The target is the ethyl tert-butyl ether degradation protein EthD from Chitinophagaceae.

Target sequence: MYKVTVLYEHPTDPDAFEKHFKEHHLPLAQAMARMSRIEITRFETSADGGKPAYYRMAEIFFTSKQVMEETMGSPEGQATINDLHNLTTTGVKILLGNVE

Starting nanobody, numbered sequentially like the target: QVQLQESGGGLVQAGGSLRLSCAASGSIFSILISGWYRQAPGKQRELVAAIFFSGFANYANSVKGRFTISRDNAANTVYLQMNSLKPEDTAVYYCNVLASDERGIYRSYWGQGTQVTVSS

Structure prediction before any mutation:
Amino acid sequence: MYKVTVLYEHPTDPDAFEKHFKEHHLPLAQAMARMSRIEITRFETSADGGKPAYYRMAEIFFTSKQVMEETMGSPEGQATINDLHNLTTTGVKILLGNVE
Amino acid sequence: QVQLQESGGGLVQAGGSLRLSCAASGSIFSILISGWYRQAPGKQRELVAAIFFSGFANYANSVKGRFTISRDNAANTVYLQMNSLKPEDTAVYYCNVLASDERGIYRSYWGQGTQVTVSS
């Protein structure tokens, strides 16, 4: 199992982010038929009770690295990636790895 | 700040070839995935080809066998070699990249587009 982890930096306008994420971005991501599943997290607090380092996390699972590359390079994957331009101005961290 | 500069468009007769370039400049530390898109008048923008950092490439069915996407990671440049051009390939071609800055923060960037016109 291979995973792409997306950590969203805190947006400048969280209400606009949430509206676009729910109405546009998540539907685009869900159209990636070859992903195994997607898990979405909204962070509440950091472990010390303060502001979390990131605003949200998406975890996108694939059966292999090759399936991940084929899916991310597909029209559906590219549409999701390109929509980051509409979703956020503060950007994302992206981590790639094997699930053990 | 990242800027994308497309070049290589123009007018060509059917059966001809063009090579598009997309040079990325600014605060770039890596490019994870790059793509070429096109938009003909009255149509939606469509993916033509995408290339991942590993070199894995994917193509729209309409261009498979005729177009080749490639990249030069040292130059932060992505190319589209377009062979056997047809009038239906006429469109504005856009480059898109998913690129990180020095802090490892990724964003999606679009170019301004380059016109490709294929005459019959």
């Amino acid at each position: 199992m291979y995973k792409v982890t997306v950590l969203y930096e805190h947006p400048t306008d969280p209400d606009a982010f949430e509206k676009h994420f729910k109405e546009h971005h998540l539907p685009l991501a869900q159209a990636m038929a070859r992903m195994s599943r997607i898990e979405i997290t909204r962070f509440e607090t950091s472990a010390d009770g303060g502001k979390p380092a990131y605003y949200r996390m998406a975890e996108i699972f694939f059966t292999s690295k090759q399936v991940m590359e084929e899916t991310m390079g597909s029209p559906e994957g590219q549409a999701t990636i390109n929509d980051l331009h509409n979703l956020t101005t503060t950007g994302v961290k992206i981590l790639l790895g094997n699930v053990e | 700040q990242v800027q994308l500069q497309e070049s290589g468009g123009g007018l060509v007769q059917a059966g001809g070839s063009l090579r598009l370039s997309c040079a990325a400049s600014g605060s770039i530390f890596s490019i994870l995935i790059s793509g070429w898109y096109r938009q003909a008048p009255g149509k939606q923008r469509e993916l033509v080809a995408a290339i991942f950092f590993s070199g894995f490439a994917n193509y729209a069915n309409s261009v498979k066998g005729r177009f080749t996407i490639s990249r030069d990671n040292a130059a932060n440049t992505v190319y589209l070699q377009m062979n056997s051009l047809k009038p239906e390939d006429t469109a504005v071609y856009y480059c898109n990249v998913l690129a990180s800055d020095e802090r490892g923060i990724y964003r999606s960037y679009w170019g301004q587009g380059t016109q490709v016109t294929v005459s019959s």

All structures and binding effects here are computed, not measured, and may be mistaken.

Following A57T+L98F, the binder is predicted to bind far less tightly. In CDR3, F98 keeps the leucine's contacts with target I81 and I94 and adds L84, while CDR2 position 57 makes no steady contact in either form. Elsewhere, binder L32, A50 and R107 lose contacts, which may outweigh the added packing. The starting design remains the template.

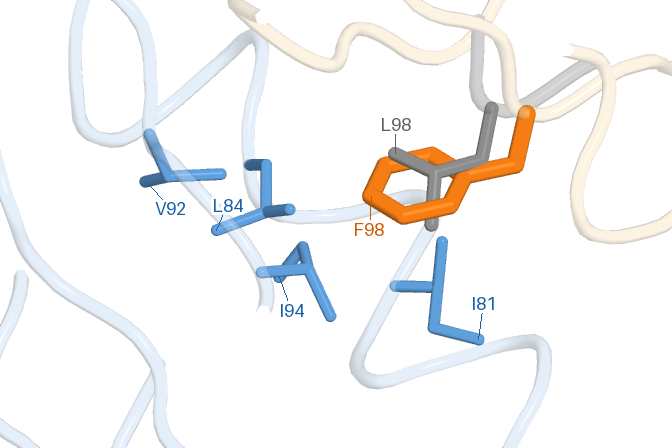
L98F beside target I81, L84, V92 and I94, with the old side chain gray, the new one orange and target residues blue. In every panel, a dashed line is a polar contact in that particular model; the description keeps to bonds found in a majority of the models.

I33K+Y106N is worth a look because it severely impairs predicted binding. In the template, I33 of CDR1 grazes target M72, G73, Q78 and I81, while Y106 of CDR3 packs against target I94 and forms a backbone hydrogen bond with V92. The mutant cannot be placed reliably. A charge near nonpolar residues and the loss of a ring are both plausible causes.

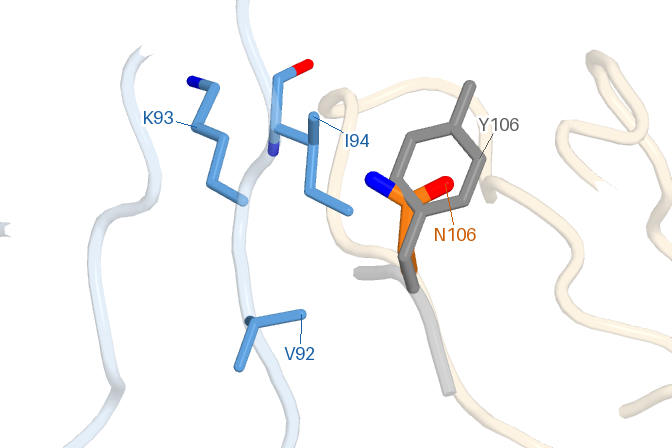
Y106N beside target V92, K93 and I94.

After I33Y+N58S, the binder is expected to hold the target much more loosely than the template does. Y33 packs against target G73 and Q78 and hydrogen-bonds to the latter. In CDR2, the shorter S58 keeps the hydrogen bond to the target's G73 backbone but loses its packing there, and framework L47 leaves target P75. The new polar contact apparently cannot compensate.

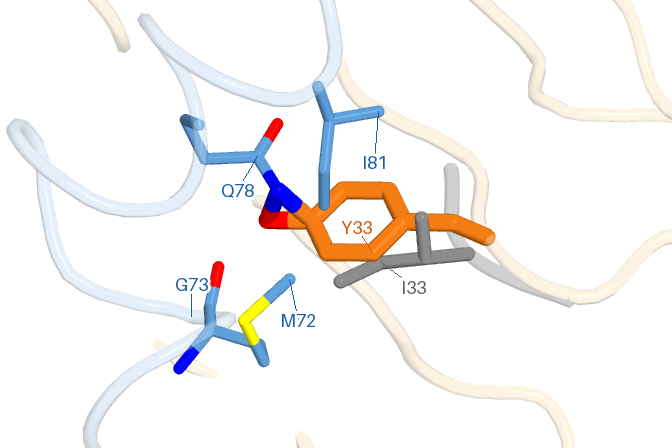
Y33 from the I33Y swap beside target M72, G73, Q78 and I81.

The computed outcome of I33W+S54Y+Y106F is a less stable complex. W33 packs against target M72 and I81, and F106 preserves the tyrosine's contacts. In CDR2, Y54 trades the serine's hydrogen bond to target E69 for packing on K65. That lost bond may matter, as may the extra bulk at binder position 33.

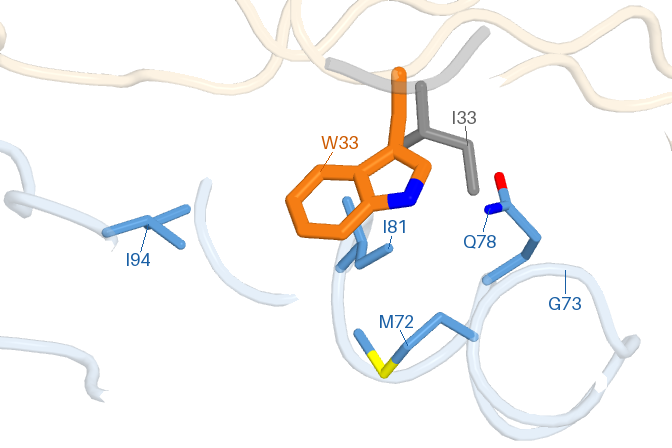
I33W beside target M72, G73, Q78, I81 and I94.

Following L98Y+R103W, predicted binding is far weaker. Y98 reaches target L84 in addition to I81 and I94, but brings a hydroxyl into nonpolar surroundings. W103 in CDR3 only brushes target K93, as the arginine does. Binder L32 and A50 lose their packing and N96 loses its hydrogen bond to target N82, suggesting a disturbed fit.

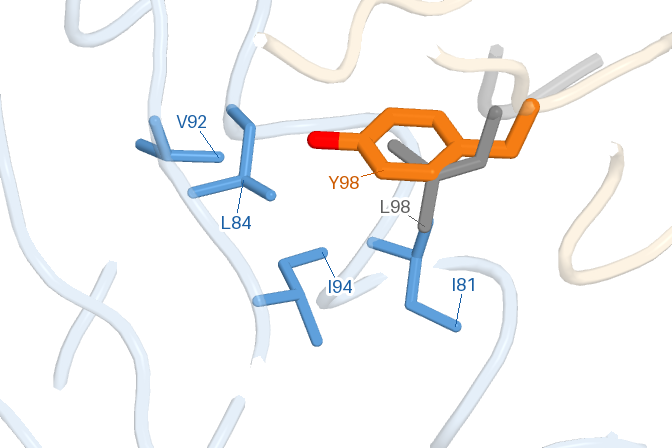
L98Y beside target I81, L84, V92 and I94.

L32V+R103I is of interest because it leaves predicted binding about the same. The shorter V32 in CDR1 gives up packing on target I94, I103 remains marginal to target K93, and binder N96 loses its bond to target N82. These contacts seem individually dispensable in this setting. The template is retained.

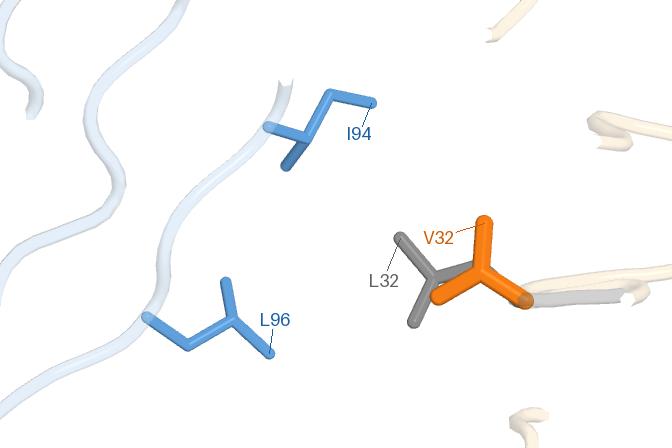
L32V beside target I94 and L96.

After L98F+R107F, the binder is predicted to hold the target more tightly, and this mutant becomes the template. F98 again adds target L84. In CDR3, F107 replaces the arginine's hydrogen bonds to the backbone of target T89 and T90 with packing along the T89–G91 loop. Binder S108 shifts its hydrogen bond from target H85 to N82, while L32 and A50 lose packing. Since L98F fares badly alongside A57T, its partner swap evidently matters.

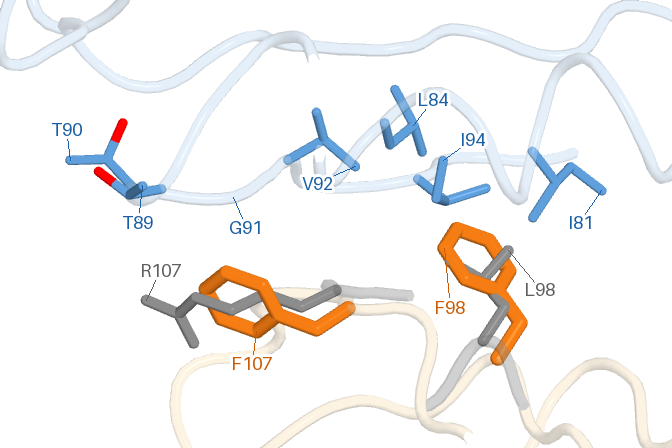
L98F+R107F beside target I81, L84, T89 to V92 and I94.

In the model, A50G+G104Y strongly destabilizes the complex. Neither CDR2 position 50 nor CDR3 position 104 makes more than glancing contact before or after. Binder L32, I33 and F52 gain packing, but framework Y37 loses its hydrogen bond to target Q78, and L47 leaves target P75 and Q78. Removing one glycine and introducing another may change backbone preferences enough to shift the binder.

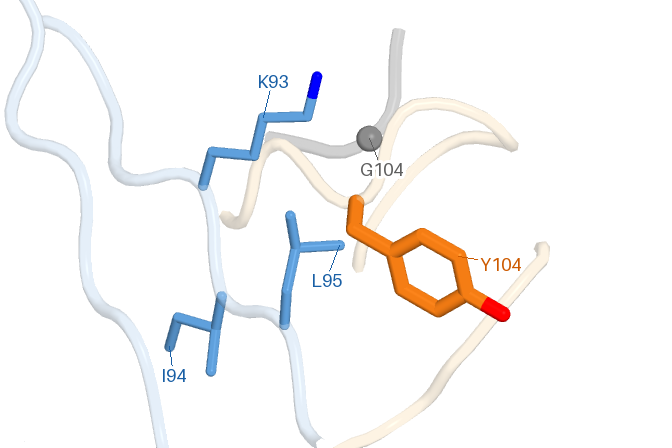
G104Y beside target K93, I94 and L95.

Following R103Q+Y106L, the binder is expected to bind far less tightly. Q103 still only skims target K93, and L106 retains both the backbone bond to target V92 and the packing on I94. The contacts do not explain the drop, although a leucine may cover this strand less well than a ring.

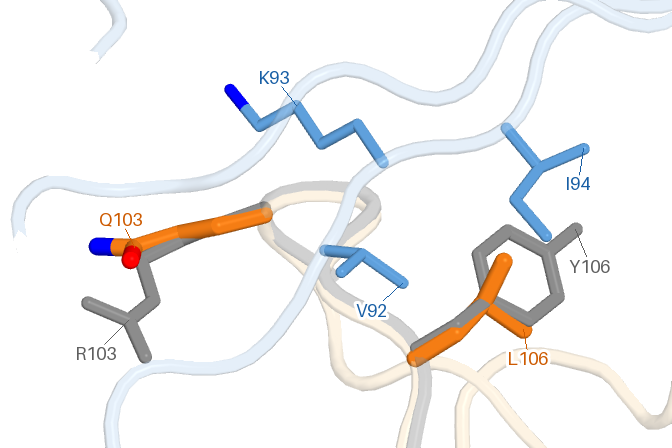
Y106L+R103Q beside target V92, K93 and I94.

F52E+R103H+Y106S merits attention because it greatly impairs predicted binding. In the template, F52 of CDR2 lies on the target helix at M68, E69 and M72, binder R103 is peripheral, and Y106 covers target I94. No dependable bound arrangement emerges for the mutant. Repulsion between binder E52 and target E69 is a plausible cause, as is shrinking Y106 to serine.

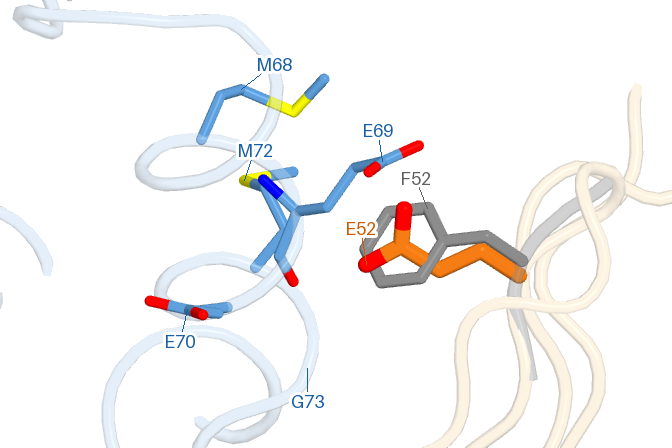
F52E beside target M68, E69, E70, M72 and G73.

After N58D+F107I, the modelled grip on the target is much looser. D58 loses the asparagine's packing and hydrogen bond at target G73, probably because a carboxylate lacks the amide's donor, and it brings negative charge near target E70. I107 makes no steady contact with the loop that the phenylalanine covers, and binder N96 releases target N82.

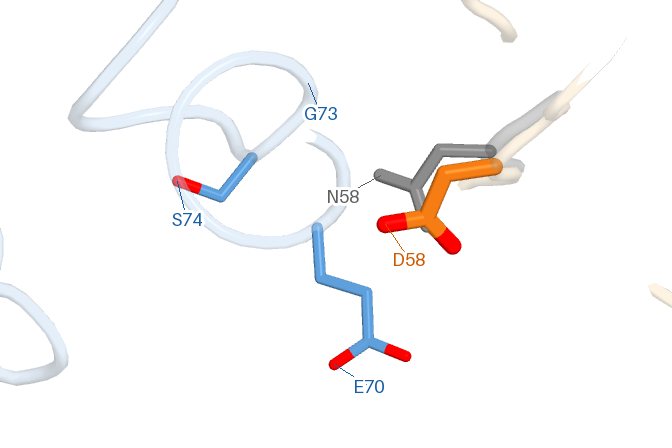
N58D beside target E70, G73 and S74.

The predicted outcome of F107N+S108P is a more stable complex, and both swaps enter the template. N107 only grazes target G91, giving up the ring's packing, and binder Y37 loses its bond to target Q78. P108 exchanges the serine's hydrogen bond to target N82 for packing against N82, L84 and H85. Proline may both fit this helix surface and stiffen CDR3, though its effect is not isolated.

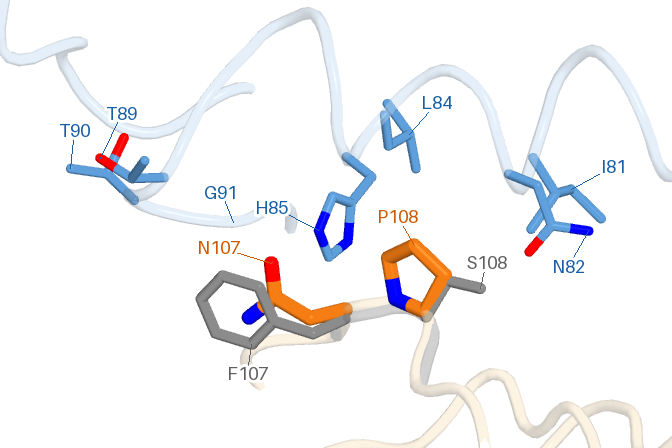
S108P+F107N beside target I81, N82, L84, H85 and T89 to G91.

Following F52H+F98M, predicted binding is far weaker. Of target E69, M72 and G73, which F52 now covers, the more polar H52 keeps only E69. The flexible M98 keeps target I81 but loses L84 and I94. Binder N58 also loses its bond to target G73. New contacts from binder L32 and Y37 apparently cannot offset these losses.

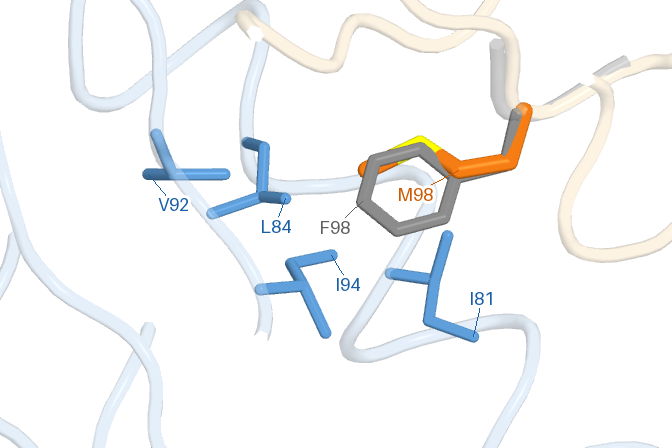
F98M beside target I81, L84, V92 and I94.

S34A+F52L+N107F is worth a look because it improves predicted binding, making this mutant the template. CDR1 position 34 has no steady contact in either form. L52 packs only on target E69, but binder I33 and A50 now take up target M72 and G73. The restored F107 packs on target H85 and T89, and binder F98 extends to target V92. Closer packing overall may explain the gain, which no single swap can claim.

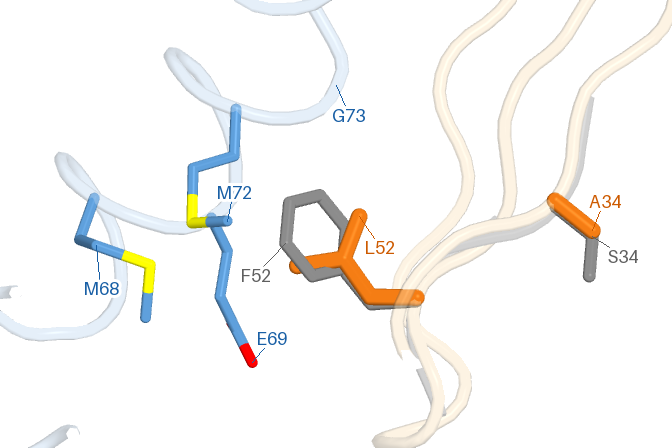
F52L+S34A with target M68, E69, M72 and G73.

After A50L+F107M, the binder is expected to hold the target more loosely than the template does. L50 adds target Q78 to the alanine's contact with G73, while M107 keeps target H85 and trades T89 for G91. Binder N58 stops packing on target G73 and F98 leaves target V92, so the larger leucine may crowd its neighbours.

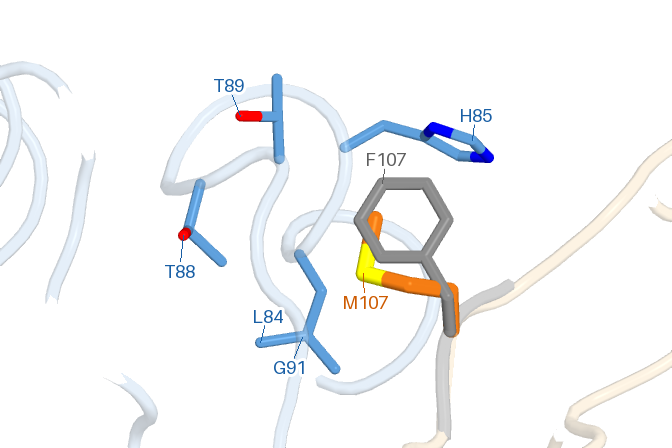
F107M beside target L84, H85, T88, T89 and G91.

In the calculation, F56Y+I105T+P108I leaves the complex about as stable as before, and the template stays. Y56 in CDR2 keeps the ring's packing on target E69 and E70. T105 in CDR3 still touches target G91 but replaces packing on E9 and K93 with a hydrogen bond to K93. I108 trades target L84 for I81 and adds a backbone bond to H85, while binder A50 and F107 shift contacts. Gains and losses seem to balance.

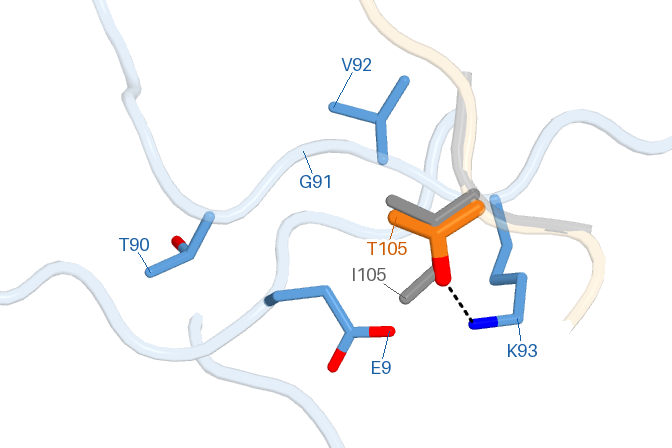
I105T beside target E9 and T90 to K93.

The best design therefore differs from the start by S34A+F52L+L98F+R107F+S108P. It is predicted to bind far better, through a confidently modelled interface.

Final sequence: QVQLQESGGGLVQAGGSLRLSCAASGSIFSILIAGWYRQAPGKQRELVAAILFSGFANYANSVKGRFTISRDNAANTVYLQMNSLKPEDTAVYYCNVFASDERGIYFPYWGQGTQVTVSS

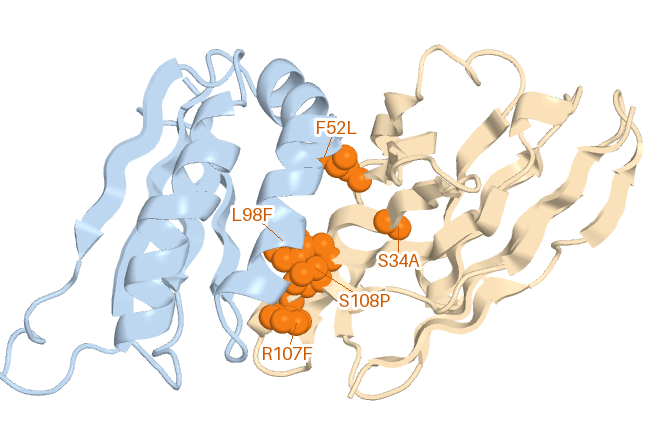
The final complex, with the target pale blue, the binder pale orange and side chains that differ from the start as orange spheres.

The predictions favor a binder whose CDR3 packs between the target's I81–H85 helix segment and its V92–I94 strand. They favor phenylalanine at binder position 98, tyrosine at 106 with its backbone paired to target V92, and a nonpolar residue such as proline or isoleucine at 108. Phenylalanine suits binder position 107 but is not indispensable, and position 103 stays peripheral.

Along the target's E69–G73 stretch, the favored binder has leucine or phenylalanine at 52, a ring at 56, and hydrogen bonds from S54 and N58, with isoleucine at 33 and alanine at 50. Binder Y37, L47, N96 and W110 complete the interface around target P75, Q78 and N82. The predictions discourage acidic residues near target E69 and E70, charge or large rings at binder position 33, and replacing Y106, although each of these is tested only alongside other swaps.